Student: The target is 60S ribosomal protein L25: MDAYKVIVSPIASETAMKKVEDGNILVFQVDIKANKNQIKSAVKELYEVDVQYVHTLVRPNGTKKAYIRLTADHDALDVANRIGYI

The starting design is a 93-residue minibinder: GVDRVIAAIEGAPVGERADVALRLVEQARDFSIPDAVRLGMVLRRVMQETPSKGKRRELFRALFDALGEDRRQEVVVRLQRAIRAEDRREASQ

Predicted structure:
Amino acid sequence: MDAYKVIVSPIASETAMKKVEDGNILVFQVDIKANKNQIKSAVKELYEVDVQYVHTLVRPNGTKKAYIRLTADHDALDVANRIGYI
Amino acid sequence: GVDRVIAAIEGAPVGERADVALRLVEQARDFSIPDAVRLGMVLRRVMQETPSKGKRRELFRALFDALGEDRRQEVVVRLQRAIRAEDRREASQ
Repeated sequence: MDAYKVIVSPIASETAMKKVEDGNILVFQVDIKANKNQIKSAVKELYEVDVQYVHTLVRPNGTKKAYIRLTADHDALDVANRIGYI
Repeated sequence: GVDRVIAAIEGAPVGERADVALRLVEQARDFSIPDAVRLGMVLRRVMQETPSKGKRRELFRALFDALGEDRRQEVVVRLQRAIRAEDRREASQ
């Protein structure tokens, strides 16, 4: 339930960077047990942004990746700057 | 090293820091992970001072490219932790 336990770490792949730049999407590894509503709530709490959609998948290595599309009011690049994507 | 790069960036007038940083950020390819994290904290502040979205995007891409696949993830994770710690200390009165 702790938002910092739900949002484990940013994912810094080339694909994730392109989604931040072009898609208004943040990409995180999240707790394997976290559902979309818990992820949405955690992002809103931690980063004070509104979320349009959360999509998740489980990677072959057993970790859960979340794609978090922000509403048009927010710019994922600027949010990424605040949270350590540089 | 990283100290000279940081000094050059921070020594420039605020309106010029993004341009200075863009010229120097490729040197991060030779930095240790802790030094790259220190540069990342500086670049975060430069981006916050930079009104041009195009220039902020260039800074974001330039550091990311300089780090390469081997170091990107670790540097980004450490930056997030440092920012969280900094925010916590700033919240204390």

How does it sit on the target?

Tutor: Every structure and binding outcome discussed here is computed, not measured. Binder helix 4 lays F60 and F64 on a patch around target M17, while its K53, R56, R57 and R61 form salt bridges with nearby acidic residues. Helix 5 runs past target P10, A12 and the tail from G84 to I86. From helix 3, R44 and M47 reach target N81. This design is our first reference.

Student: What does R84L do?

Tutor: Computed binding stays about level, so the reference stands. In helix 5, leucine rests against target Y4 as arginine does, which suggests that this contact needs no charge.

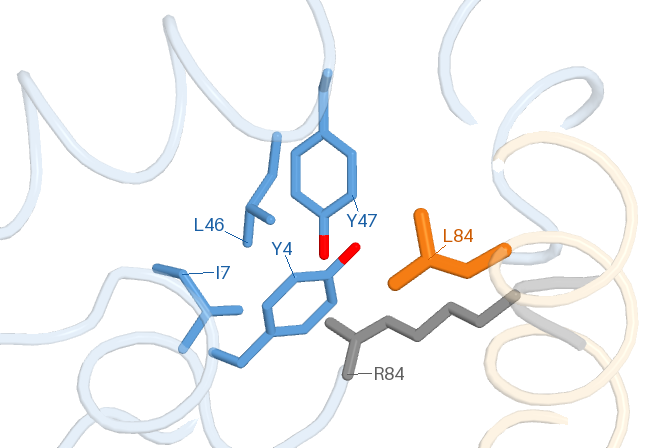
R84L beside target Y4 and Y47, with the old side chain gray, the new one orange and target residues blue. Here and below, any dashes link polar atoms that lie close in one sampled model; some don't hold up in repeat predictions, and the text doesn't count them.

Student: And F60Y+L79V?

Tutor: The prediction is much the same, and neither change is kept. Tyrosine retains target M17, E21, L77 and I86 but loses V20. In helix 5, valine still covers target G84 and I86.

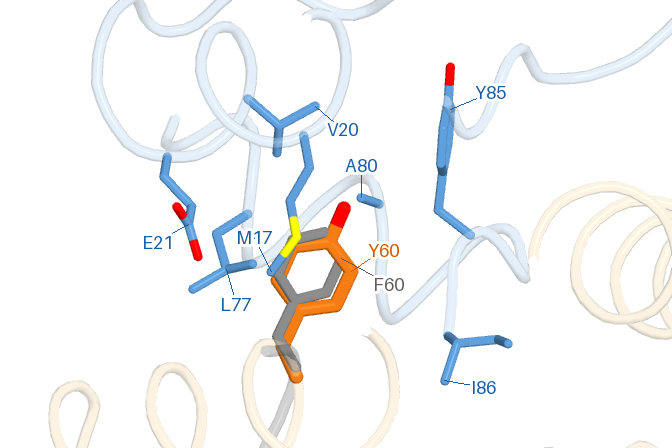
F60Y among target M17, V20, E21, L77 and I86.

Student: What about V76Q?

Tutor: It roughly ties in the prediction and is set aside. Valine in helix 5 touches target P10 and A12. Glutamine trades P10 for Y85 and I86, with no evident benefit.

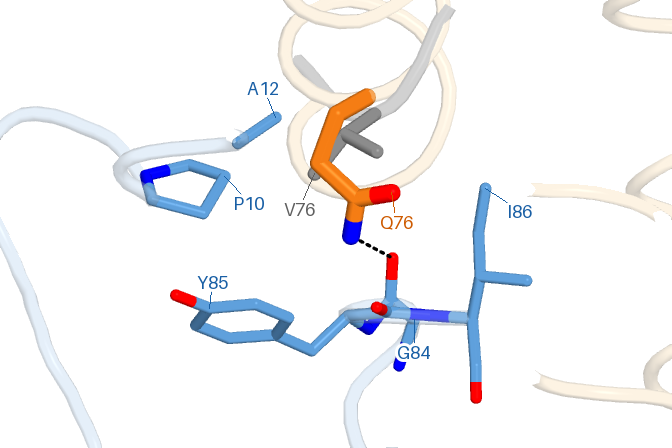
V76Q near target P10, A12, Y85 and I86.

Student: How does Q80H fare?

Tutor: Computed binding goes up, and this variant becomes the reference. Glutamine simply leans on target P10. Histidine keeps that contact, reaches target F28 and hydrogen-bonds to Y47, while its backbone bonds to that of target G84. A ring with polar nitrogens seems well suited to a site offering both nonpolar surface and a hydroxyl.

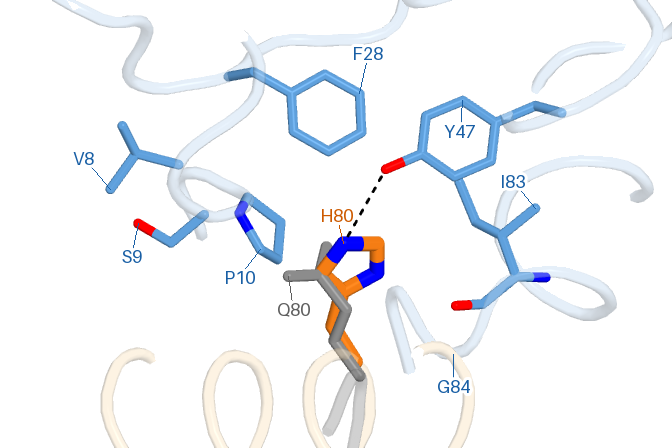
Q80H with target P10, F28, Y47 and G84.

Student: What happens with K53R+I83V?

Tutor: The pair comes out ahead in the prediction, and both changes are carried forward. Arginine preserves lysine's salt bridge to target D75, adding a hydrogen bond to the E21 backbone and contact with L77. In helix 5, valine touches target I83 and G84 as isoleucine does. The contacts point toward arginine's broader reach, but this variant cannot separate the changes.

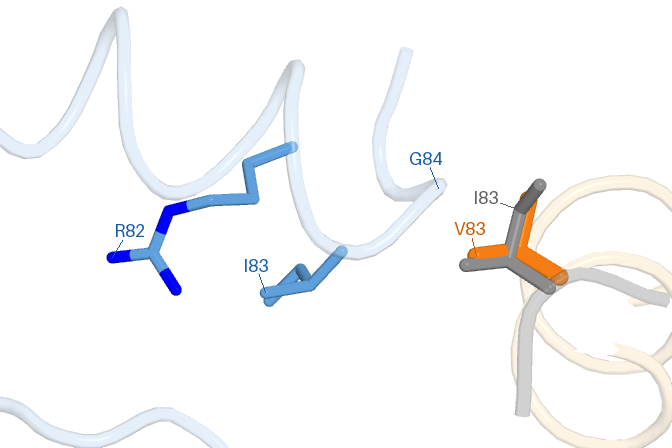
Binder change I83V beside target R82, I83 and G84.

Student: And Q73D?

Tutor: Computed binding goes down, so glutamine stays. From helix 5, it hydrogen-bonds to the backbone of target P10 and A12 and lies against I11. Aspartate only grazes A12, probably because it is shorter and cannot donate those bonds.

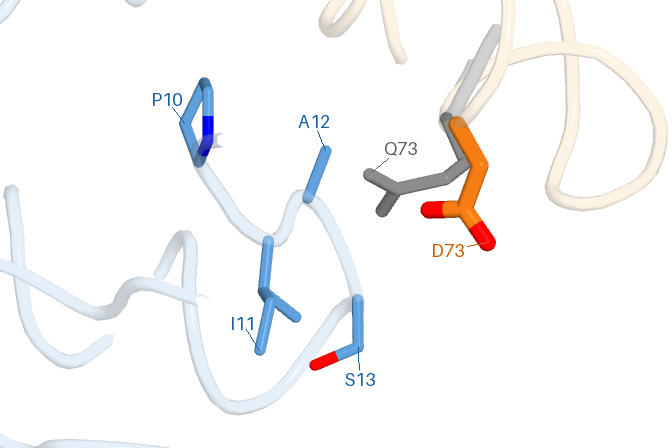
Q73D alongside target P10, I11 and A12.

Student: What does R56M do?

Tutor: It makes no real difference to computed binding and is not kept. The salt bridge to target D78 gives way to packing against L77 and N81, which may compensate. Binder R44 and M47 meanwhile give up contacts with target N81.

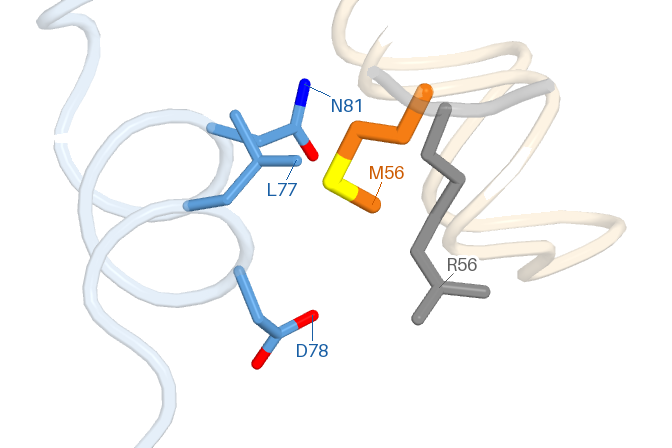
R56M near target L77, D78 and N81.

Student: How about F60V?

Tutor: The variant comes out about even in the prediction, and the reference keeps phenylalanine. Valine holds target M17 and I86 but no longer reaches V20, E21 or L77. Other binder residues pick up some packing, though the contacts do not clearly explain why losing the ring costs so little.

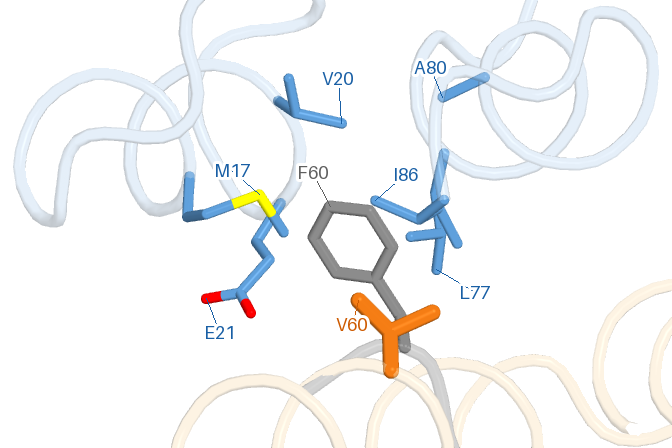
F60V among target M17, V20, E21, L77 and I86.

Student: And R56H?

Tutor: This one falls behind in the prediction and is dropped. Histidine loses the salt bridge and hardly meets target L77 or D78. Taken with methionine, that suggests the position needs a side chain long enough to make either a charge pair or solid packing.

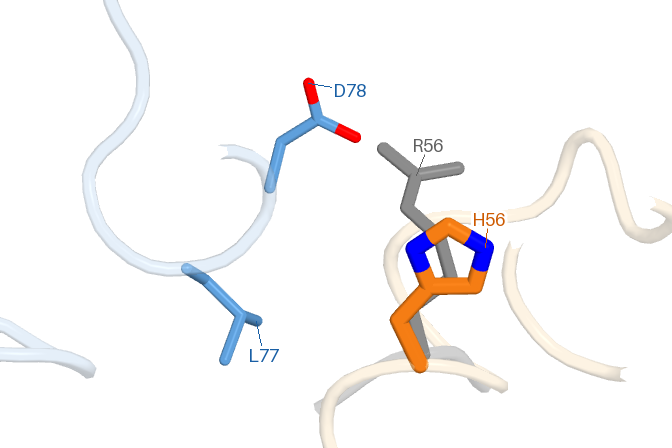
R56H beside target L77 and D78.

Student: What comes of V76S?

Tutor: Computed binding goes up sharply, making this the reference. Valine rests on target P10, A12 and Y85, whereas serine hydrogen-bonds to the Y85 backbone and touches I86. A small hydroxyl side chain plausibly lets the target's tail settle closely while satisfying its backbone. Contacts shift elsewhere too: binder F60 gains target A80, while binder R72 loses its salt bridge to target E14.

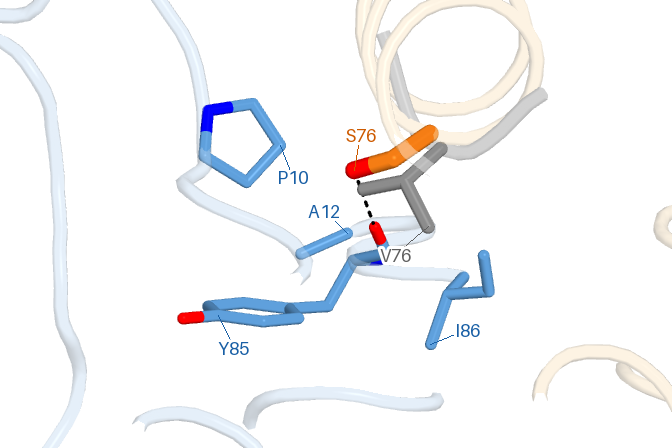
V76S with target P10, A12, Y85 and I86.

Student: And V77I?

Tutor: Computed binding hardly moves, so valine remains. Either side chain in this helix 5 position only brushes target S9, apparently leaving the extra carbon little to do.

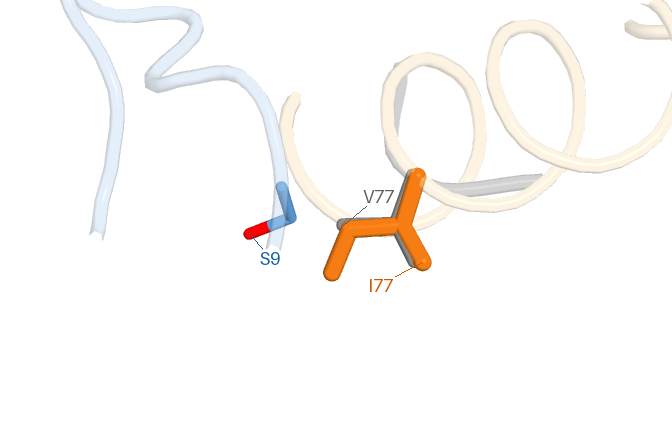
V77I near target S9.

Student: What about R44V?

Tutor: It comes out far behind in the prediction and is rejected. R44 lies against target N81 and hydrogen-bonds to the backbone of N81 and R82. Valine scarcely reaches either. Being short and nonpolar, it likely removes an anchor for helix 3 at the end of the target's helix.

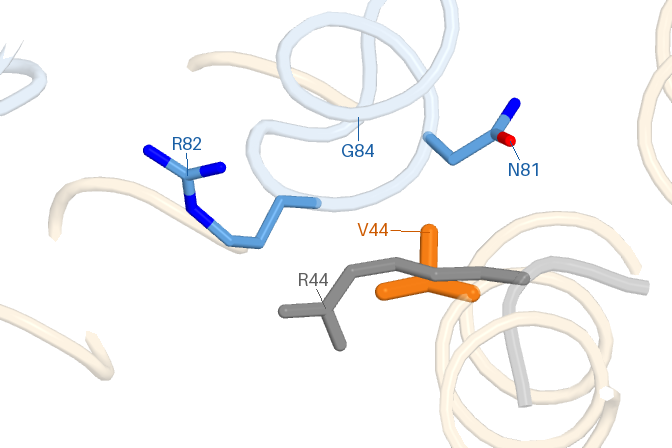
R44V next to target N81, R82 and G84.

Student: How does S76R fare?

Tutor: Computed binding drops, and serine stays. Arginine spreads over target P10, A12 and Y85 and bonds to the backbone of I11 and I86, but gives up serine's bond to Y85. Binder F60 and F64 also lose target A80 and I86, respectively. Its bulk may disturb the fit despite the added contacts.

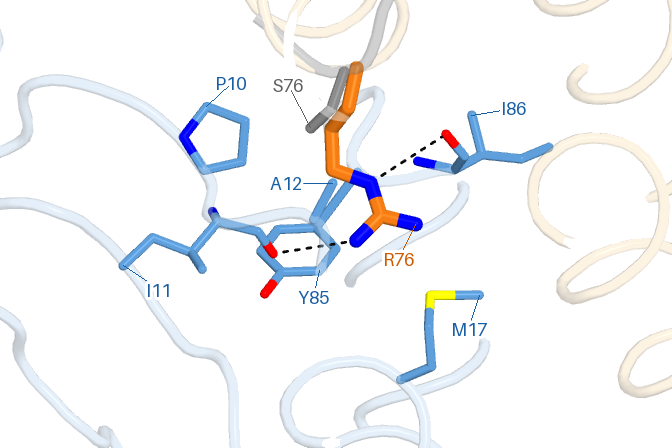
S76R among target P10, I11, A12, Y85 and I86.

Student: And F64H+L79F?

Tutor: Computed binding goes down steeply, so neither is kept. F64 spans target A12, S13, E14, M17 and I86, while histidine only touches M17 and hydrogen-bonds to E14. F79 meets target G84 and I86 as leucine does. Lost nonpolar coverage at 64 is a plausible cause, but crowding at 79 cannot be excluded.

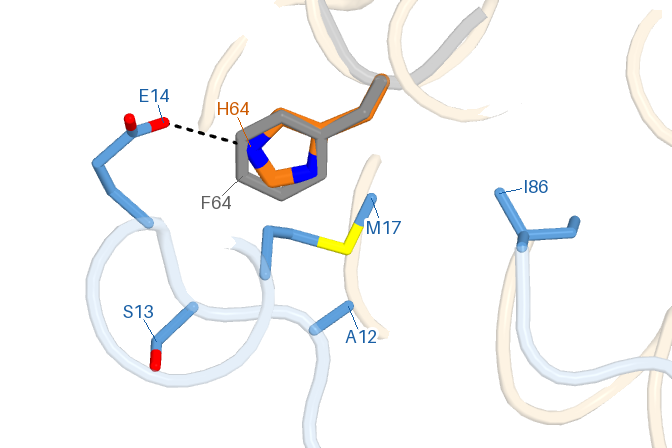
F64H with target A12, S13, E14, M17 and I86.

Student: What does V83I do?

Tutor: The prediction is essentially unchanged, and the reference keeps valine. Restoring isoleucine retains target I83 and loses G84. The tie suggests that K53R supplies the gain in the earlier pair, although the background now includes S76.

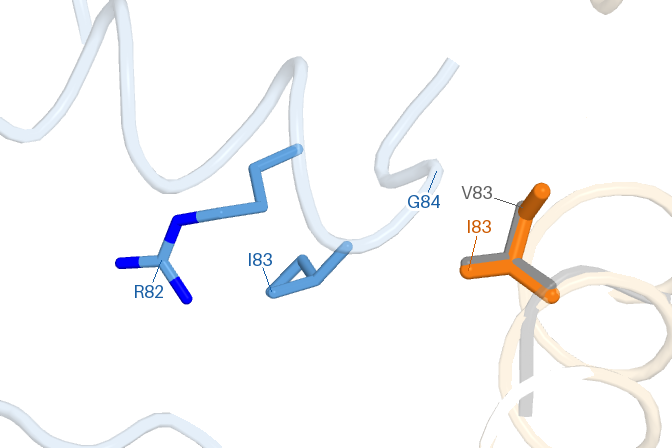
Binder change V83I beside target R82, I83 and G84.

Student: What about Q73M?

Tutor: It draws level in the prediction and is not adopted. Methionine replaces the bonds to the target's P10 and A12 backbone with packing on I11 and A12. Unlike aspartate, it stays engaged with this loop, which may be what matters.

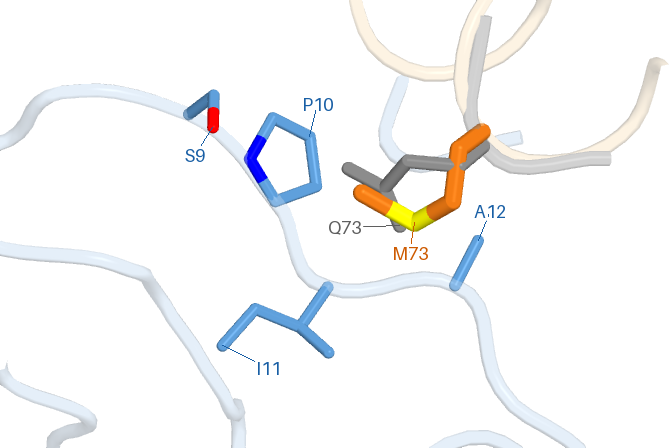
Q73M alongside target P10, I11 and A12.

Student: And F64Y+L79A?

Tutor: Computed binding holds about steady, leaving the reference in place. Tyrosine preserves phenylalanine's contacts and adds a hydrogen bond to the backbone of target E14. Alanine keeps target I86 but loses G84. Both changes may be harmless, or their effects may cancel.

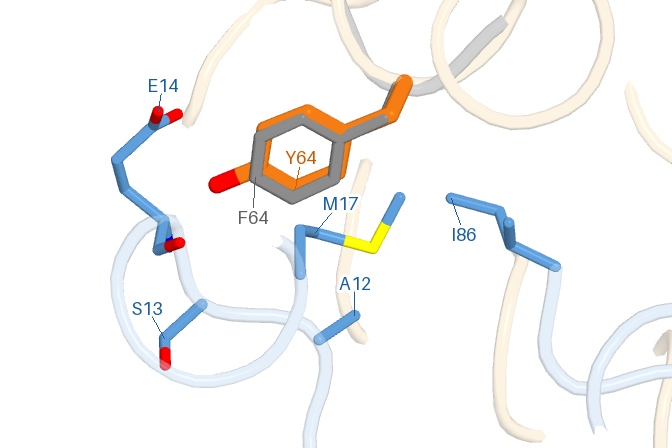
F64Y with target A12, S13, E14, M17 and I86.

Student: Which design ranks best overall?

Tutor: The one carrying K53R+V76S+Q80H+I83V, which comes out far ahead of the start in the prediction: GVDRVIAAIEGAPVGERADVALRLVEQARDFSIPDAVRLGMVLRRVMQETPSRGKRRELFRALFDALGEDRRQEVSVRLHRAVRAEDRREASQ

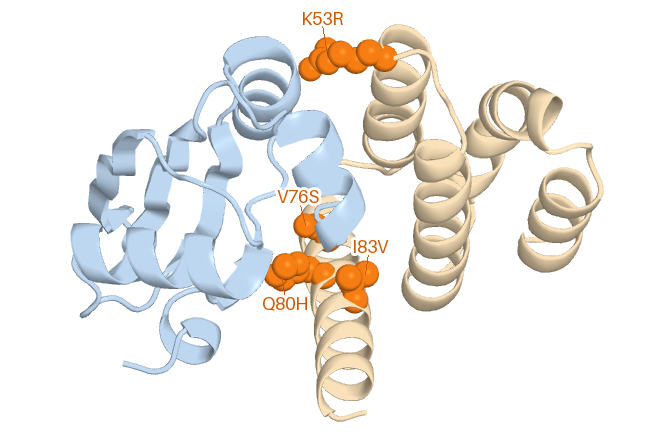
The whole final complex, with the target pale blue, the binder pale orange and side chains that differ from the start as orange spheres.

Student: So what does this target want from a binder?

Tutor: The predictions favor well-placed hydrogen bonds to the backbone near its C-terminus. That means arginine at binder position 44 for target N81 and R82, and a small serine at 76 for target Y85. They also favor histidine at 80, against target P10 and Y47, and probably arginine at 53, among the basic residues facing the target's acidic patch.

Binder position 64 appears to suit phenylalanine or tyrosine over target M17, though that evidence comes from paired changes. Positions 56 and 73 seem to need reach, with methionine able to replace arginine or glutamine. Positions 60, 77, 83 and 84 tolerate the alternatives tried.

The predictions argue against valine at 44, histidine at 56, aspartate at 73, arginine in place of serine at 76, and the combination F64H+L79F.